Variants of a minibinder against a Vibrio Inovirus Gp2 family protein

Target, an Inovirus Gp2 family protein from Vibrio: MKLIESNFFNGYRVIRKYGPLIHRILMANELMIVKSLSDHNRLLVMRFELKFPTGYSGPTDIISKFFDSLRFKIQYDLKRKSKNRNRSINCCINYVWVKELSGNEGWHYHVALVLNYNVYRAFGKVDSRRNNTFNRISEAWASAIKCSVNDVKGLVHIPNKNSTYQLNKSSPSFHETFNDVMFRLSYFAKLKTKPYGGNTRVRFYGTSKS

Starting minibinder, 68 residues: SFEEIVRQIKEAMKAKDVDRAMKLFFELIEAAGTDEKHQIVVRKTLGAIFKKFGADKAFKAMYRVMTQ

In silico complex, binder last:
Amino acid sequence: MKLIESNFFNGYRVIRKYGPLIHRILMANELMIVKSLSDHNRLLVMRFELKFPTGYSGPTDIISKFFDSLRFKIQYDLKRKSKNRNRSINCCINYVWVKELSGNEGWHYHVALVLNYNVYRAFGKVDSRRNNTFNRISEAWASAIKCSVNDVKGLVHIPNKNSTYQLNKSSPSFHETFNDVMFRLSYFAKLKTKPYGGNTRVRFYGTSKS
Amino acid sequence: SFEEIVRQIKEAMKAKDVDRAMKLFFELIEAAGTDEKHQIVVRKTLGAIFKKFGADKAFKAMYRVMTQ
């Protein structure tokens, strides 16, 4: 397994305070973002964590069930938006995820979700009963771990800082924002928290194109 | 050499050949390895490609190269 221990990867800065970074995950991050930029001019890049409830006894290798449910819910919402606007609404759904194990939190996932900024602008309000992206994520997680939506409250965690980015190819700040996104996503590549030091047959990272 | 690849990228940009510029850019990445001075040049070179061709053409070419 190839590791990165320098301050740079492919011309952009990477996070260093957590030790070595897994090369394959840095490449997966870059490919996912480049794919997304080939799909749309403007991207909403969203970062969040998926946690398991205390005392959870079910399987932890369920991330594909989460994304299957989330994709279904977003596609349903796109159909609604298309009808309400009387036109086709285009939004590709791209992502990267990593599975981590820590003594303090146990098993958890980090997810970066990328959507068309012309369609989706934010998570929405966490406390809202409105049909928003946060609620679709929460419902998808509840479905994946077979709990009620009330039981997953607090298990879908939005980072306090840098949880969203607008990445716009037409912006004069595009290159700076692109580098900031890649820097933040490099957090996913930290070796320190990967299950069994990354020495496992169980997949601990993946993308929408894996 | 690293410097030769930089020169070839400049030539591809003058020729308005985004696909060649981007293929050479990935060769530049490999030549840079872990050298921090070269990594700074890689970042600046990508910025120059974006300015020359515009981000849309550049990322479409980048995606084509990355998936070949």

The site combines a target loop (F8 to G11) with a largely nonpolar helical surface that includes L31, V34, L37, F174 and F178. Binder helix 3 runs from the loop toward target H175, while helix 4 covers the nonpolar surface and forms a salt bridge with target K169. All structures and binding outcomes here are computed rather than measured. Each design is made from and compared with the baseline, the best design so far, and edited positions always belong to the binder.

Design 1. Relative to the baseline, M to N at position 66 is predicted to strongly disfavor complex formation. In helix 4, M66 rests against target E30, L31 and V34, whereas the variant has no reliable bound model. A short, polar amide probably cannot cover this patch as methionine does.

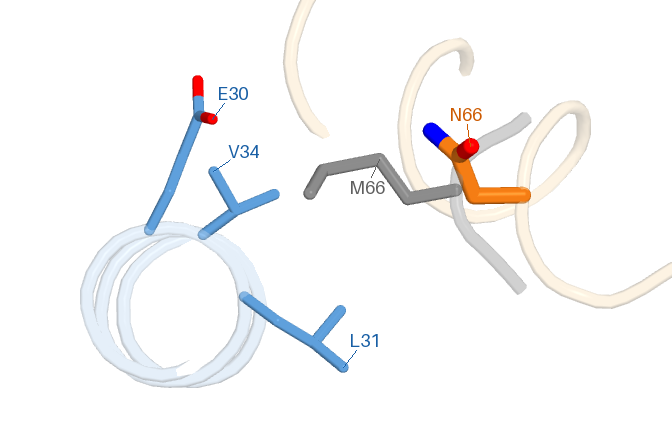
M to N at position 66, overlaid on the baseline pose, with the old side chain gray, the new one orange and target E30, L31 and V34 blue. Only one of the repeated predictions is pictured each time, with dashes for its possible hydrogen bonds; the discussion ignores those that don't recur across predictions.

Design 2. The variant with E to M at position 36, F to W at position 59 and K to N at position 60 shows greatly reduced predicted binding. Binder F59 sits among target V34, L37, F174 and F178, while the other two residues only graze the target. The variant cannot be placed with confidence. Tryptophan may be too bulky here, but its effect is not isolated.

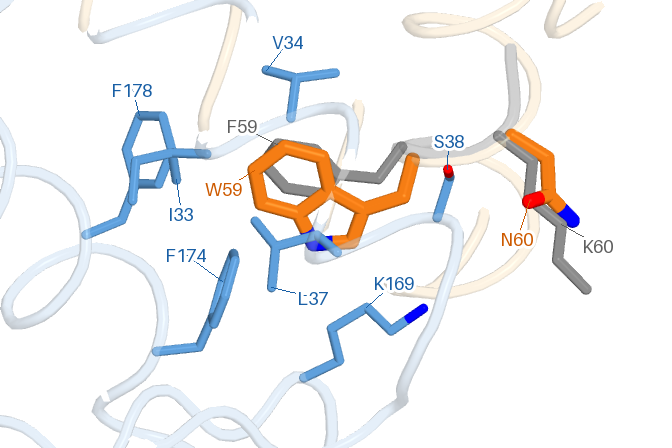
F to W at position 59 and K to N at position 60, overlaid on the baseline pose near target V34, L37, S38, F174 and F178.

Design 3. R to L at position 43 probably means a loss in modelled affinity. R43, in helix 3, lies against target G11, and the leucine variant has no dependable pose. Leucine cannot hydrogen bond through its side chain, which may suit it poorly to the backbone exposed at a glycine.

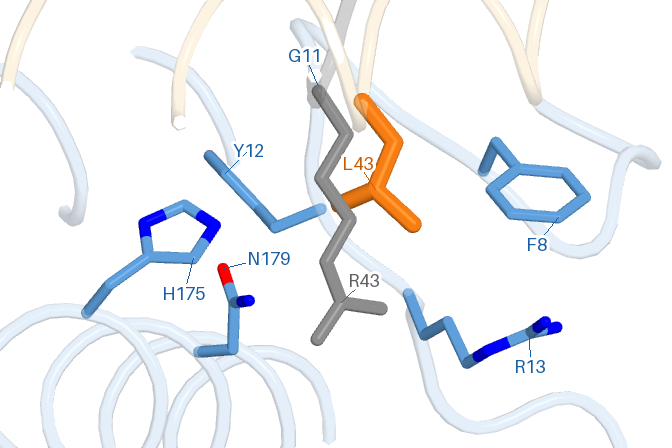
R to L at position 43, near target G11, H175 and N179.

Design 4. Consider E to Q at position 36, R to M at position 43 and G to S at position 47: predicted affinity is lowered. In the baseline, R43 meets target G11, while binder E36 and G47 just brush target N7 and H175, respectively. The variant's placement is uncertain, and the loss cannot be assigned to one edit.

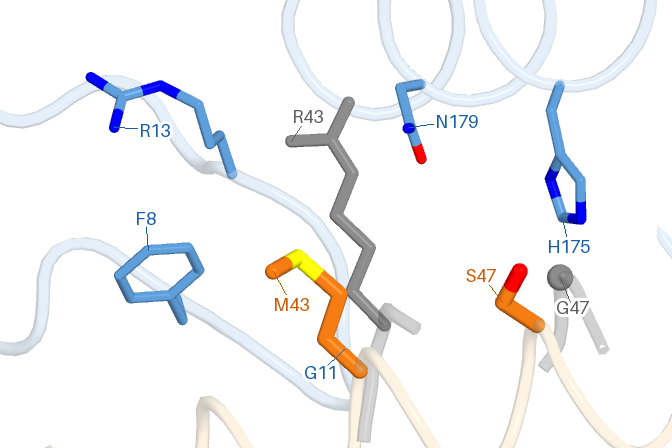
R to M at position 43 and G to S at position 47, near target G11, H175 and N179.

Design 5. Y to D at position 63 is expected to strongly disfavor complex formation. The ring of Y63, in helix 4, spans target L31, V34 and K35, and no convincing complex emerges with aspartate. The edit likely removes a broad packing surface and puts a charge beside nonpolar side chains.

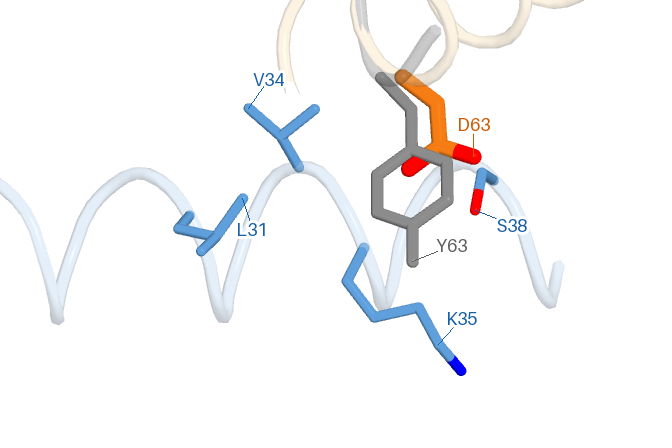
Y to D at position 63, overlaid on the baseline pose near target L31, V34 and K35.

Design 6. The variant with R to N at position 43 shows greatly improved predicted binding. N43 keeps arginine's packing against target G11 and adds hydrogen bonds to the G11 backbone and to target N179. Binder T34 also gains contact with target S6. The short amide, both a donor and an acceptor, appears well sized to bridge the target's loop and helix. This design becomes the baseline.

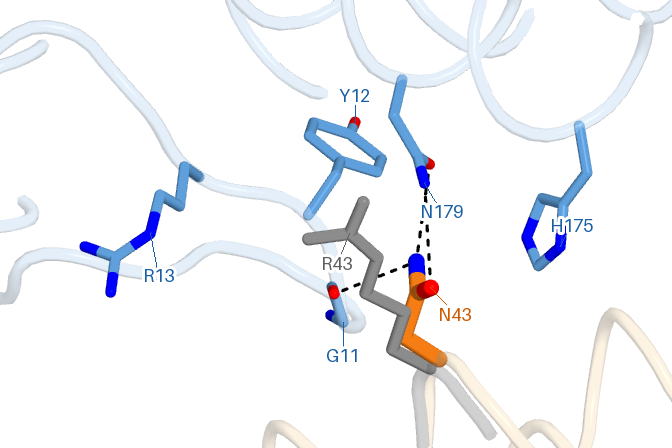
R to N at position 43, near target G11, H175 and N179.

Design 7. Together, E to R at position 36, L to E at position 46 and K to G at position 60 probably bring a large loss in modelled affinity. Binder E36 contacts target F8, binder K60 contacts target S38, and binder L46 lightly touches target H175 and F178. The variant lacks a reliable pose. A partly buried glutamate or a helix loosened by glycine could be responsible, but the edits are not separated.

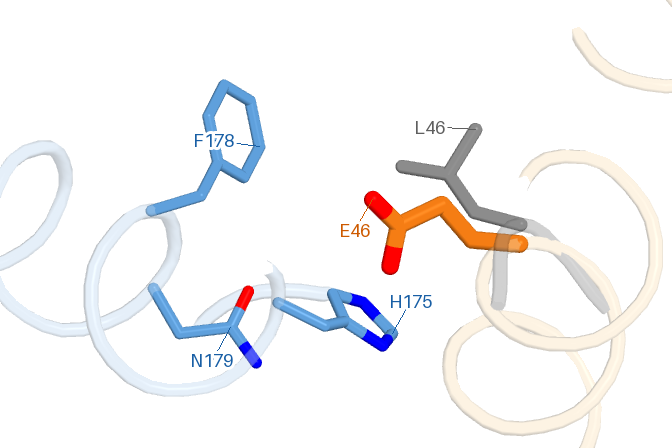
L to E at position 46, overlaid on the baseline pose near target H175, F178 and N179.

Design 8. Consider F to H at position 25, F to I at position 59 and M to F at position 62: predicted affinity is raised. Position 25, in helix 2, has no lasting target contact before or after. I59 keeps target L37 and F174 but trades V34 and F178 for S38 and K169, while the F62 ring keeps target V34 and reaches E30. Elsewhere, the backbone of binder N43 gains a hydrogen bond to target H175, and binder L46 and D56 gain packing against target Y12 and K169, respectively. Binder T34 and K60 lose their contacts. Helix 4 may sit better, though no single edit can be credited. All three join N43 in the new baseline.

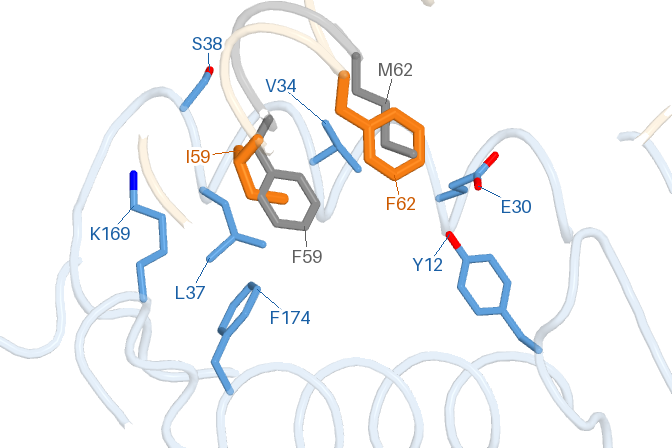
F to I at position 59 and M to F at position 62, near target E30, V34, L37 and F174.

Design 9. A to L at position 48 seems to leave predicted complex formation unaffected. Neither residue makes a persistent target contact from this helix 3 position, so the added bulk probably has nothing to cover. Binder L46 loses its contact with target Y12 at no evident cost. The baseline keeps A48.

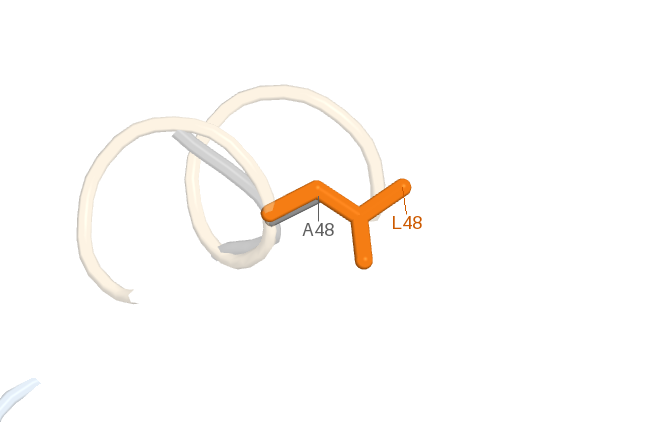
A to L at position 48, with no target residue close enough to be drawn.

Design 10. The variant with Y to F at position 63 shows essentially unchanged predicted binding. Both rings lie against target L31, V34, K35 and S38, suggesting that the hydroxyl adds little. Y63 is retained.

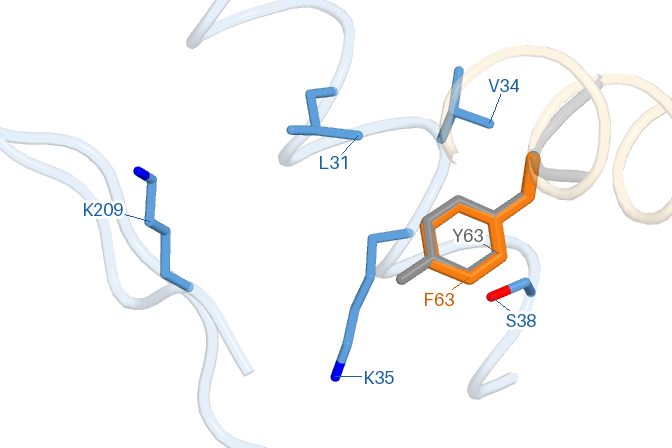
Y to F at position 63, near target L31, V34, K35 and S38.

Design 11. Y to H at position 63 probably makes no real difference to modelled affinity. Histidine loses target L31 but keeps V34, K35 and S38. A smaller, more polar ring apparently suffices where aspartate does not. The edit is not carried forward.

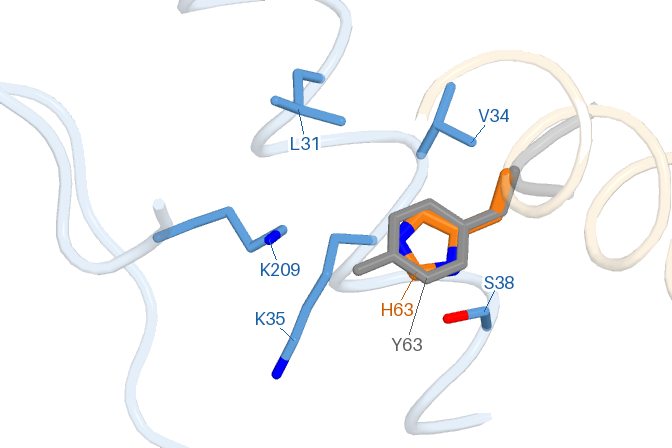
Y to H at position 63, near target L31, V34, K35 and S38.

Design 12. With I to L at position 29, predicted affinity is neither raised nor lowered. Either isomer reaches target N10 from helix 2, so branching seems unimportant here. Binder F50 gains target F178, while binder L46 loses target Y12. The baseline keeps I29.

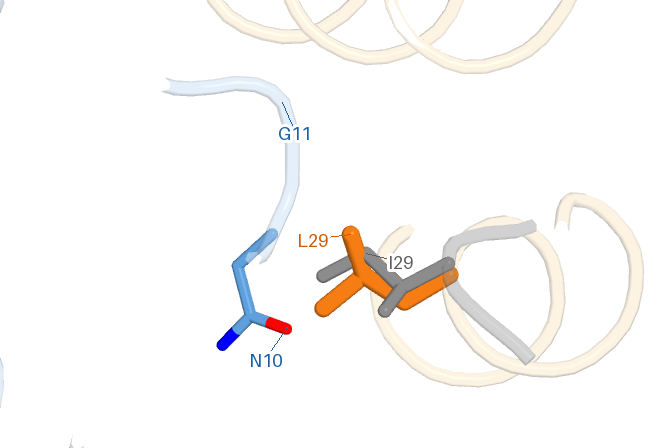
I to L at position 29, near target N10 and G11.

Design 13. Relative to the baseline, T to I at position 67 is expected to leave complex formation about the same. Both residues only skim target L31 from the end of helix 4, probably too lightly for added hydrophobicity to matter. T67 stays.

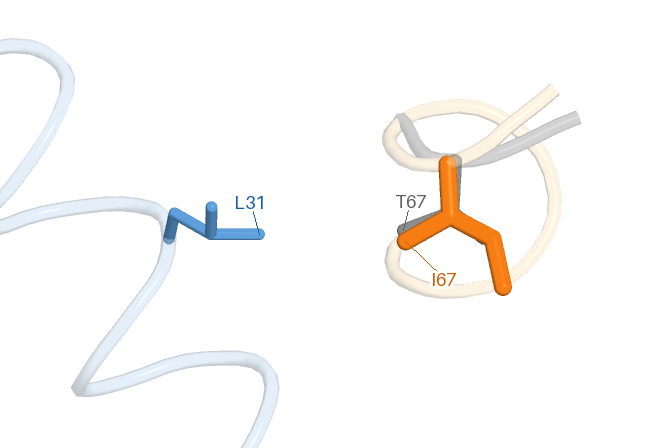
T to I at position 67, near target L31.

Design 14. The variant with I to K at position 59 shows greatly reduced predicted binding. I59 nestles among target L37, S38, K169 and F174, whereas lysine yields no trustworthy bound model. Burying a positive charge among nonpolar groups and beside target K169 is a plausible cause.

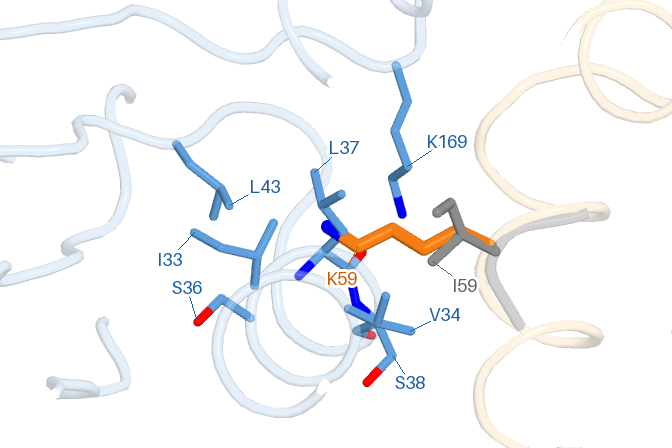
I to K at position 59, overlaid on the baseline pose near target V34, L37, S38 and K169.

Design 15. I to T at position 59 probably has no real effect on modelled affinity. Threonine holds target L37 and F174 but gives up S38 and K169, while binder F50 and K60 pick up target F178 and S38, respectively. Uncharged and branched like isoleucine, it may preserve enough of the fit. I59 is retained.

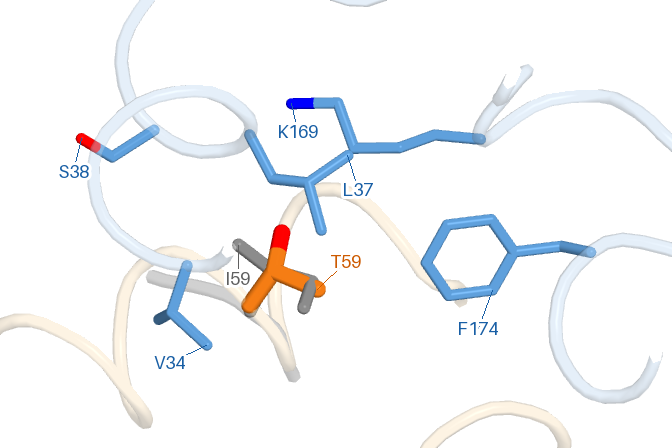
I to T at position 59, near target L37, S38, K169 and F174.

Design 16. Consider D to T at position 56: predicted affinity is about the same. D56, in helix 4, lies against target K169 and forms a salt bridge with it, whereas threonine only grazes target N41 and K169. The ion pair may contribute little, as is common where water competes. The baseline keeps D56.

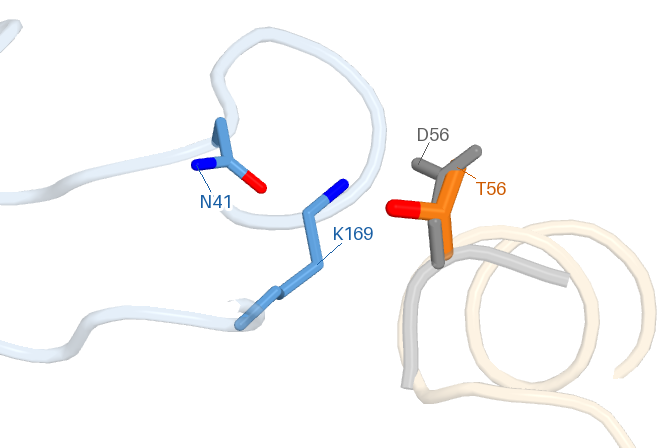
D to T at position 56, near target N41 and K169.

Design 17. I to L at position 40 seems to leave predicted complex formation unaffected. Both side chains meet target F8 from helix 3 and likely offer its ring a similar nonpolar surface. I40 stays.

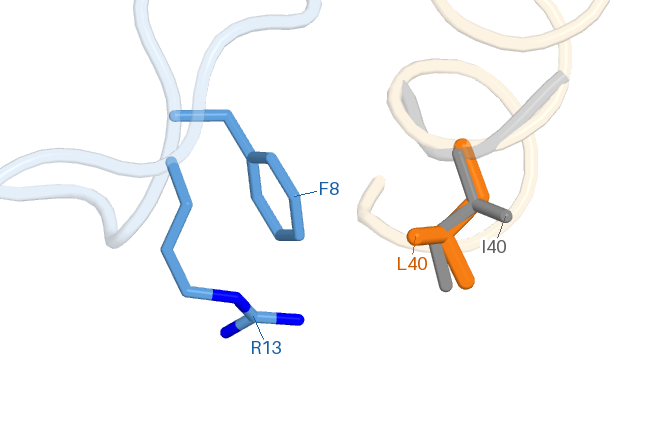
I to L at position 40, near target F8 and R13.

Design 18. The variant with G to T at position 47 shows essentially unchanged predicted binding. Threonine packs against target H175, which glycine hardly reaches. However, binder N43 loses its hydrogen bonds to that histidine, and binder D56 loses its packing against target K169. These changes may cancel, and the edit is not kept.

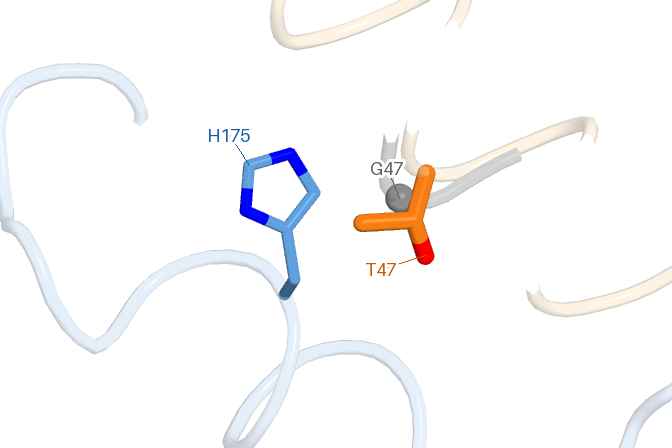
G to T at position 47, near target H175.

The best design overall is design 8, predicted to bind far better than the start: SFEEIVRQIKEAMKAKDVDRAMKLHFELIEAAGTDEKHQIVVNKTLGAIFKKFGADKAIKAFYRVMTQ

It carries F to H at position 25, R to N at position 43, F to I at position 59 and M to F at position 62, and its interface is modelled with confidence.

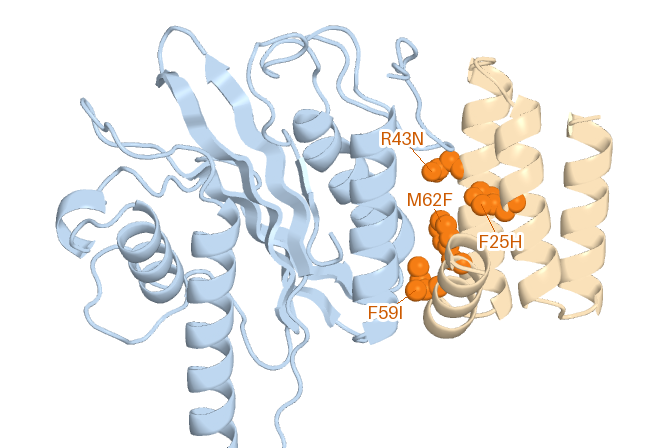
The whole final complex, with the target pale blue, the binder pale orange and the side chains that differ from the start as orange spheres.

The predictions favor a binder that pairs a short polar bridge with broad nonpolar packing. On helix 3, they favor asparagine at position 43, which links target G11, H175 and N179, over arginine or leucine. Nearby, binder E36 and Q39 hydrogen bond to the target loop, isoleucine or leucine at position 40 covers target F8, and binder F50 meets target F174 and H175.

On helix 4, they favor methionine over asparagine at position 66, and a ring (Y, F or H) at position 63, both against the surface around target V34. Position 59 suits an uncharged side chain such as isoleucine or threonine against target L37 and F174, while binder F62 is supported only as part of a combined change. Conservative swaps at positions 29 and 40, added bulk at 47, 48 and 67, and loss of the salt bridge at 56 make little predicted difference. The clearest things to avoid are charges or short amides in the nonpolar patch, namely lysine at 59, aspartate at 63 and asparagine at 66. Tryptophan at 59 and glutamate at 46 are also suspect, though each appears only alongside other edits.